# Shaping a nanobody against an archease domain

The target is an archease domain-containing protein, and the binder is a 117-residue nanobody. The site combines a helical surface, rich in acidic and hydrophobic side chains, with nearby loop and strand residues. All structures and outcomes here are computed predictions, not measurements.

Target sequence: MPYWLREHTADVAVEAEAQTLDGVFAAVADGLASTMCDSIPETGGDRFQLSVEAESREALLFDYLDQLIYERDVRSVLPVENDATVTEDGDRWAVDASARGIPFDDVEAREIKAVTYSDLALEETADGWRAYVVFDV

Starting nanobody: QLQLVESGGGLVQAGGSLRLSCTASGSASSMGWFRQGPGKEREFVAVINIFFGPTYYVDSVKGRFTISRDNAKNTLYLQMNSLKSEDTAVYYCAAMTFSNNWGRRYWGKGTRVTVSS

Predicted starting complex, target first:
């Protein structure tokens, strides 16, 4: 049975810092949008909502960003101006989020193919939170 | 200029099964299925990410429908089991591409599925 290994010509990383966990989730999501588009329109598009659950904060960040790529494709929009609220309930973590979805007819954007888990970092710092995420291009 | 051609629709009794196929003329970033029932807006059914294979489903079809892809044939499948009258719709294959830094959505012509009680 044949298969083919596909190689990416480049990866891109987003590093973000915020005073809160909510803030750093939203900041990484905004970074993802900036990897796709150099000049994000200040207006246009409608807001949409998404919710994700996971077993840990790191898994939640990964699944949140993966969900945004999914929403990009289902809605045919670039998600920008991200807002996130992260909660812990028992042994589960959840994010309730929103974004402004700019139709791809209205914006030039490069493809981001996937989120990479292998180098994902999410750390509490003296001043808040830091995240580092690599995306396949 | 990506072309998508669906097949496999038809008439089936409630509780039955159908498999839809969609052949694509080229590569896409993701492929999926949407449907439009009588008097309804087109709605999302399922999508697959081409590179790593994550799949997503609308809640109403989870556990009954399975999306899959044969990369060598550029063919997308939707296995529909335990069909209900509410699944009656025209089913559309859809794809998303990013050519020359522009994201574009492509649609097939659709294939009709009718679930009789």
């Amino acid at each position: 049975m044949p298969y083919w290994l596909r190689e990416h010509t480049a990866d891109v990383a987003v590093e973000a810092e915020a005073q809160t966990l909510d803030g750093v989730f939203a900041a990484v999501a905004d970074g993802l949008a900036s990897t796709m588009c150099d000049s994000i329109p200040e207006t246009g598009g409608d807001r949409f909502q998404l919710s994700v659950e996971a077993e840990s904060r790191e898994a939640l960040l990964f699944d949140y960003l993966d969900q945004l790529i999914y929403e990009r494709d289902v809605r045919s929009v670039l998600p920008v101006e991200n807002d996130a609220t992260v909660t812990e309930d028992g042994d589960r973590w959840a994010v309730d989020a929103s974004a402004r979805g700019i139709p791809f007819d209205d914006v030039e954007a490069r493809e981001i193919k996937a989120v990479t888990y292998s180098d994902l970092a999410l750390e509490e710092t003296a001043d808040g939170w830091r995240a580092y995420v690599v995306f396949d291009v | 200029q990506l072309q998508l051609v669906e097949s496999g629709g038809g008439l089936v009794q409630a509780g039955g099964s159908l498999r839809l196929s969609c052949t694509a003329s080229g590569s896409a970033s993701s492929m999926g299925w949407f449907r439009q029932g009588p008097g309804k807006e087109r709605e999302f059914v399922a999508v697959i990410n081409i590179f790593f294979g994550p799949t997503y489903y609308v809640d109403s079809v989870k556990g009954r429908f399975t999306i899959s892809r044969d990369n060598a044939k550029n063919t997308l499948y939707l296995q529909m089991n335990s069909l209900k009258s509410e699944d009656t719709a025209v089913y559309y294959c859809a794809a998303m591409t990013f050519s020359n830094n522009w994201g574009r959505r492509y649609w097939g012509k659709g294939t009709r599925v009718t679930v009789s009680s």

Numbering runs sequentially along each chain, not by an antibody scheme. Each mutant is compared with the parent sequence, the best design so far.

## CDR3 and CDR2 along the target's loop

What does N101V do in the nanobody's CDR3 loop?

Result: It ranks far lower. Binder N101 lies against target E108 and R110 and shares a backbone hydrogen bond with A109, whereas the mutant has no reliable pose. Valine branches close to the backbone and may strain the loop.

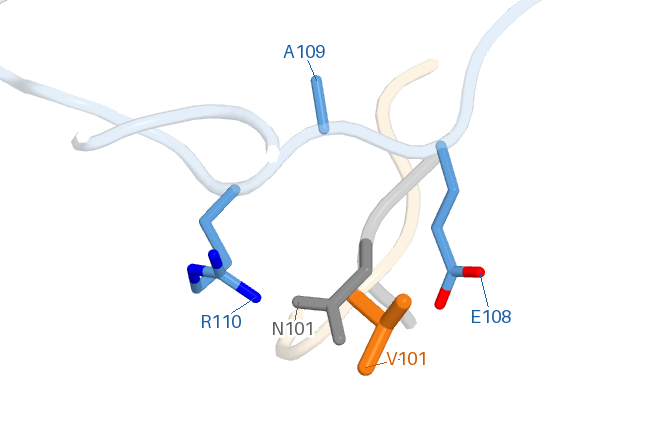
N101V laid onto the parent's pose near target E108, A109 and R110, with the old side chain gray, the new one orange and target residues blue. Throughout, dashed lines are the polar contacts of just the one model drawn; the text follows the consensus of the predictions, so the two can differ.

How does the neighbouring substitution W102R fare?

Result: It is predicted to be tolerated, ranking about level, and the parent sequence stays. Packing against target V107 and E108 gives way to hydrogen bonds with the backbone of D105 and V107, apparently an even trade.

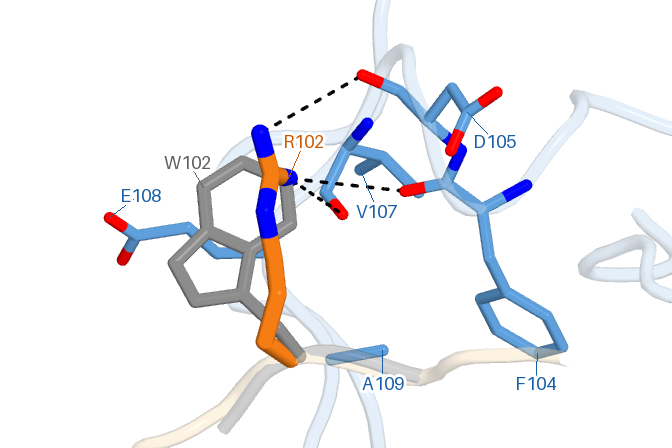
W102R beside target D105, V107 and E108.

What about F51K in CDR2?

Result: The mutant ranks much lower. Binder F51 rests on target E111 and K113; with lysine, no convincing complex emerges. Lost aromatic packing and repulsion from target K113 are plausible causes.

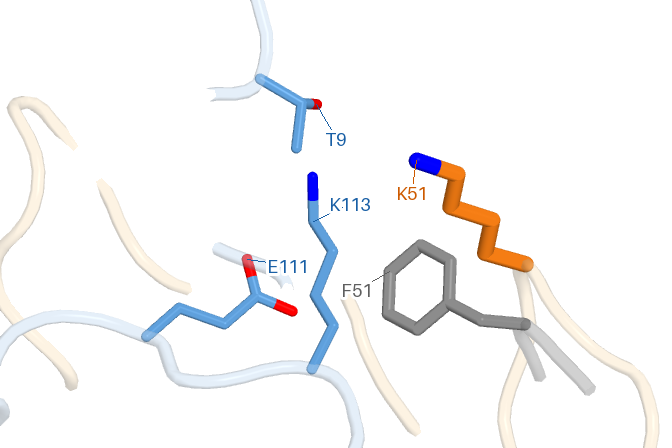
F51K beside target E111 and K113.

## CDR3 around target F104

What happens with G103W?

Result: It is predicted to be severely damaging. Binder G103 only grazes target F104, and the mutant cannot be placed with confidence. Tryptophan's double ring may not fit the space available.

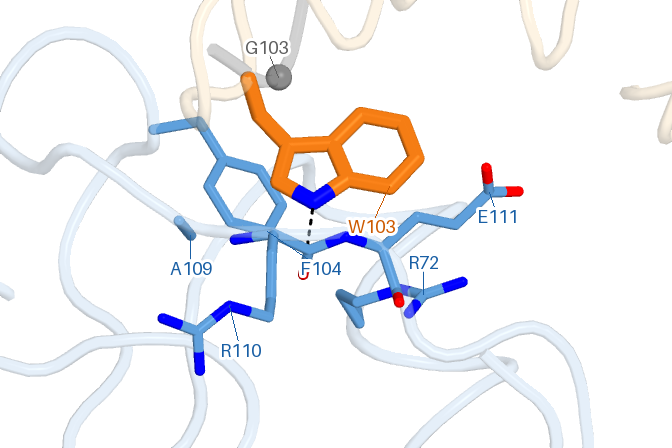
G103W near target R72, F104 and A109.

How does M96L+N101G+W102R compare?

Result: It ranks lower. Binder L96 keeps target D73 and F104 but loses S76. Binder G101 retains only the backbone bond to target A109, and binder R102 makes little contact. The hydrogen bond from binder S30 to target D73 also disappears. Thinner packing may be responsible, though no substitution can be singled out.

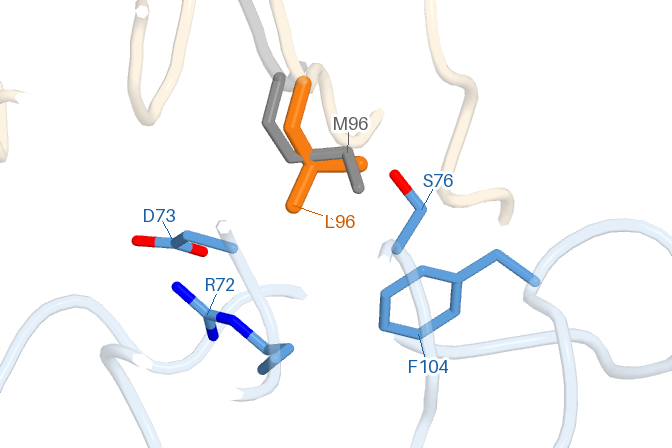
M96L beside target D73, S76 and F104.

What does G103F do?

Result: It ranks far higher and becomes the parent sequence. Binder F103 packs against target D73, S76 and F104, taking over the last two from binder M96. Nearby, binder F98 gains target A109 and R110, and binder W102 hydrogen-bonds to target E108. A single ring seems to fill space that glycine leaves empty and tryptophan overcrowds.

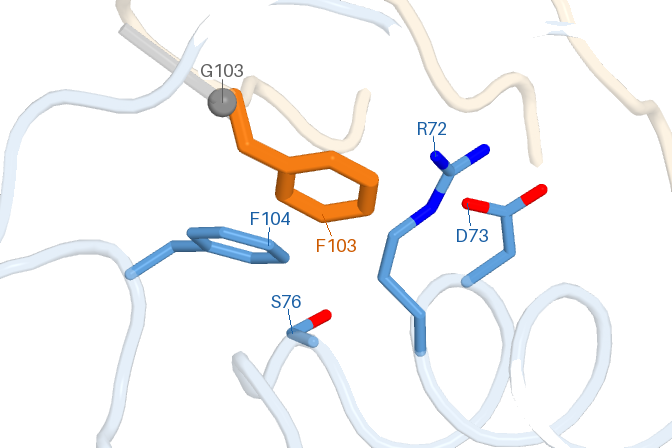
G103F beside target D73, S76 and F104.

## The target's loop and adjoining strand

What is the effect of F98D?

Result: The substitution is predicted to be highly damaging. Binder F98 nestles among target R72, F104, A109, R110 and E111, while the mutant lacks a dependable pose. Aspartate probably cannot replace the ring's broad surface, and may be repelled by target E111.

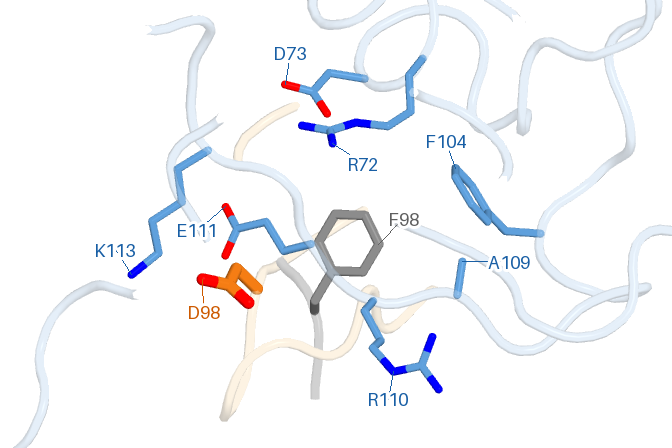
F98D among target R72, F104 and E111.

And F52D, over in CDR2?

Result: It is predicted to be advantageous and is carried forward. Binder D52 only brushes target A114, where phenylalanine had packed, but binder F51 now reaches target A114 and D136. The smaller residue may let its neighbour settle against the strands.

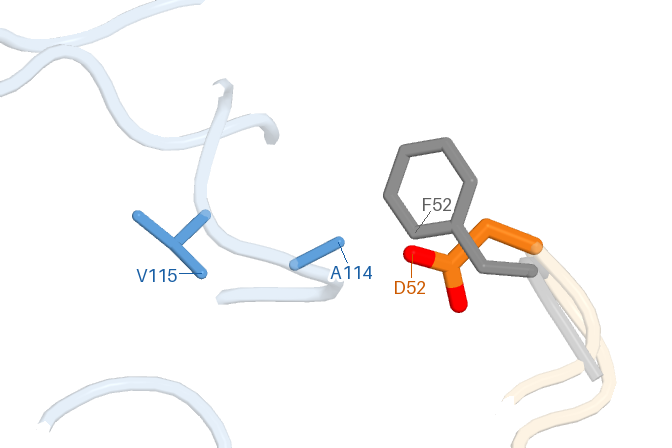
F52D beside target A114 and V115.

Where does N49D+F98L+F103D rank?

Result: Far lower. In the parent, binder N49 hydrogen-bonds to the backbone of target K113, and both phenylalanines contact target F104. The mutant has no trustworthy pose. Removing two rings while adding two negative charges near an acidic surface is a likely cause, but the effects cannot be separated here.

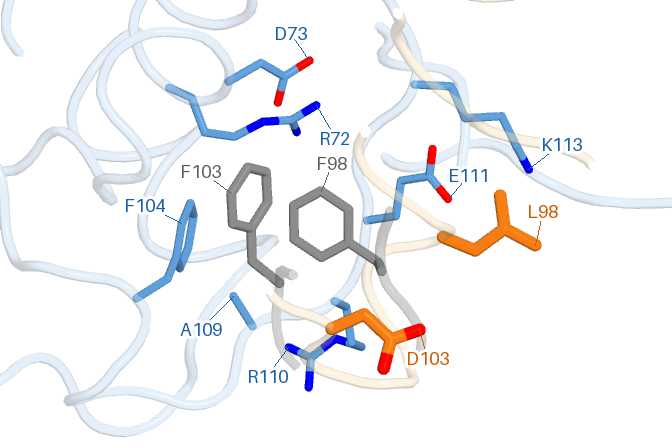
F98L and F103D laid onto the parent's pose near target R72, D73, F104 and E111.

## CDR1 and CDR2 beside the helical surface

What comes of S29Y+I50W+N101G?

Result: The combination is predicted to be strongly damaging. In the parent, binder S29 and N101 hydrogen-bond to target E111 and A109 respectively, while binder I50 makes no consistent contact. The mutant's placement is too uncertain for contacts to explain the drop.

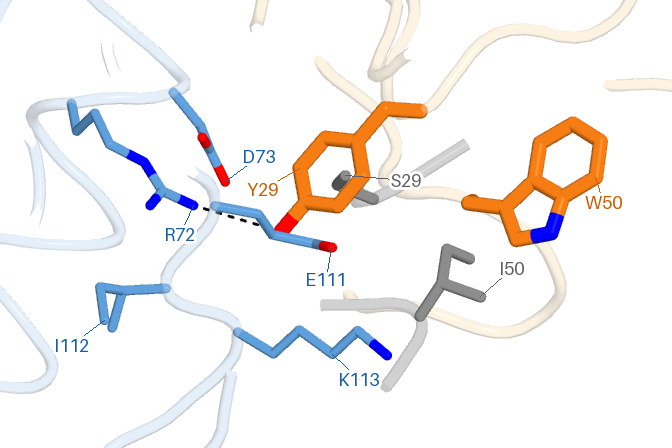
S29Y and I50W near target D73, E111 and K113.

How does S30T+D52N+P54R perform?

Result: It ranks higher, and all three substitutions join the parent sequence. Where proline scarcely reached target D66, binder R54 forms salt bridges with target D63 and D66. Binder T30 keeps the hydrogen bond to target D73 and adds packing there, although binder M96 loses that contact. Binder N52 stays peripheral. Charge pairing is an appealing explanation, but the gain belongs to the set.

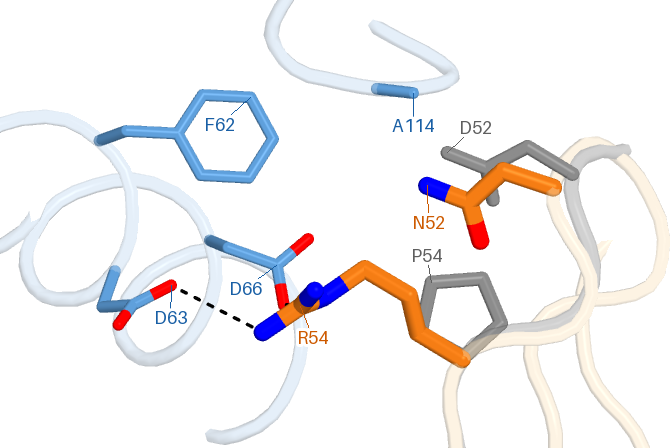
P54R and D52N near target D63, D66 and A114.

What follows from T30Y+R54H+Y56I?

Result: This mutant ranks much lower. Binder Y30 spreads over target I69, Y70 and D73 but gives up the hydrogen bond. Binder H54 touches target F62 and hydrogen-bonds to D66, without the salt bridges. Binder I56 keeps target Y70 but loses tyrosine's bonds to D66 and the Q67 backbone. The added packing seems a poor exchange for these polar interactions.

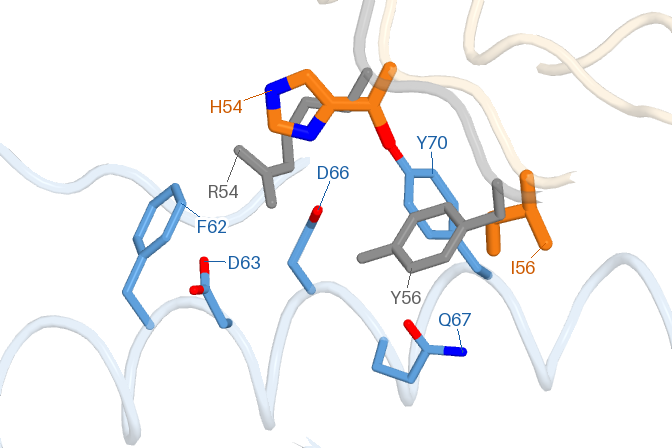
R54H and Y56I beside target F62, D63, D66, Q67 and Y70.

## Between the target's helices and loop

What does F98L do alone?

Result: It is predicted to be very damaging. Binder L98 loses target R72 and F104 and merely skims A109, R110 and E111. Binder F103 picks up target R72 and E111 but lets go of D73. Hydrophobicity alone appears insufficient without the ring's size and flat shape.

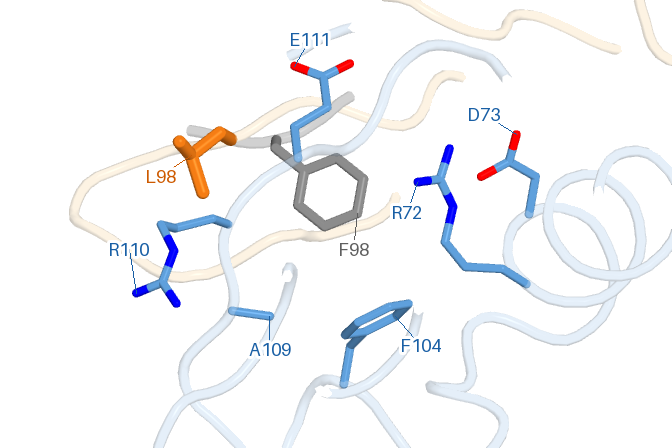
F98L among target R72, F104, A109, R110 and E111.

How does N52Q+Y56R+F98D turn out?

Result: It ranks far lower. The pose shifts, and binder D98 has no lasting contact. Binder Q52 reaches target K113 and D136, while binder R56 retains only target Y70. Binder N49 loses its bond to target K113, and binder R54 its bridge to target D63. Given its earlier showing alone, F98D could account for much of the decline.

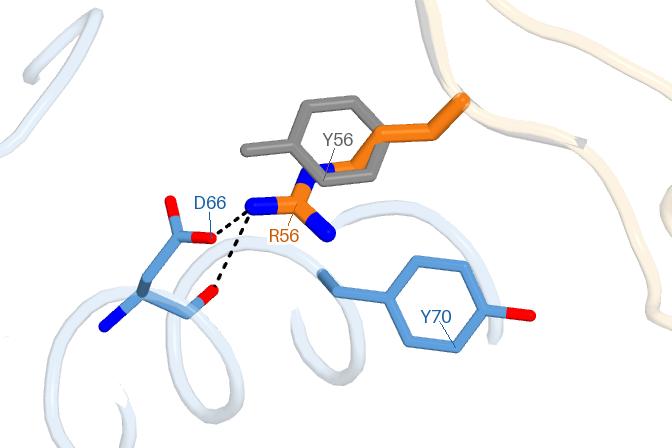
Y56R near target D66 and Y70, with the parent laid onto the new pose.

And what of F98T?

Result: Threonine is predicted to be severely damaging. Binder T98 makes only a glancing contact with target E111, and binder N101 loses its backbone bond to target A109. A short side chain probably leaves the ring's space unfilled and loosens CDR3.

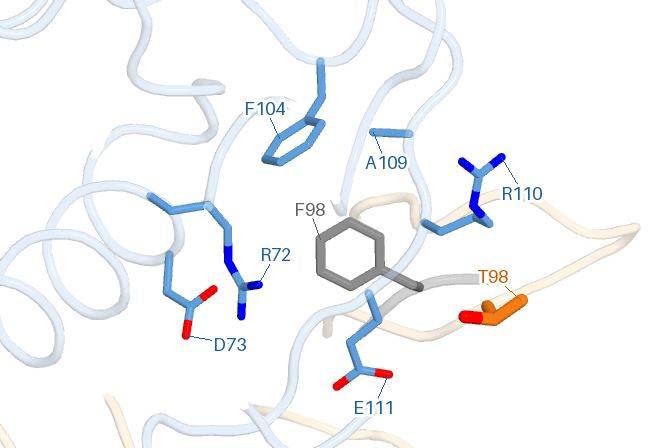
F98T among target R72, F104, A109 and E111.

## What this target wants from a binder

The best design overall carries S30T+F52N+P54R+G103F. It ranks far higher than the start, and its interface is predicted with confidence.

Final nanobody: QLQLVESGGGLVQAGGSLRLSCTASGSASTMGWFRQGPGKEREFVAVINIFNGRTYYVDSVKGRFTISRDNAKNTLYLQMNSLKSEDTAVYYCAAMTFSNNWFRRYWGKGTRVTVSS

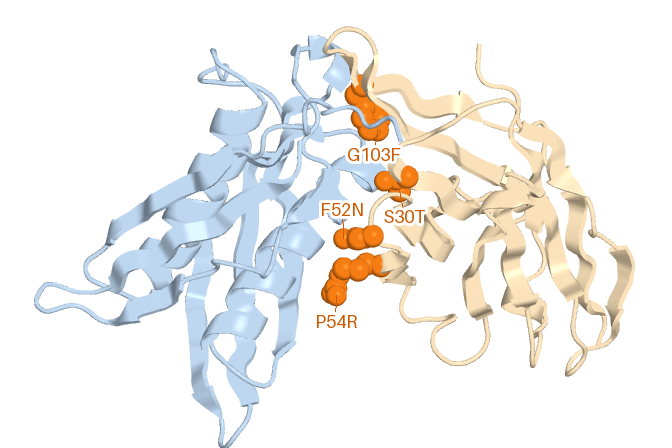
The final complex, with the target pale blue, the binder pale orange and side chains that differ from the start as orange spheres.

The predictions favor phenylalanine at binder positions 98 and 103, around target F104, and at binder position 51, against target K113, A114 and D136. Binder N49 and N101 hydrogen-bond to the target's backbone. The nanobody's framework residues F34, F44 and V47 cover target Y70 and V74, though their importance is untested.

Along the acidic helical surface, the favored design offers polar partners: binder R54 for target D63 and D66, binder Y56 for target D66 and Q67, and binder T30 for target D73. The evidence for these comes from combined substitutions. There is more freedom at binder position 52, which accepts a small polar residue, and at 102, where arginine is tolerated in the starting design.

The predictions argue against aspartate, leucine or threonine at binder position 98, lysine at 51 and valine at 101. They also favor fit over sheer bulk: at 103, phenylalanine ranks far higher than glycine, and tryptophan far lower.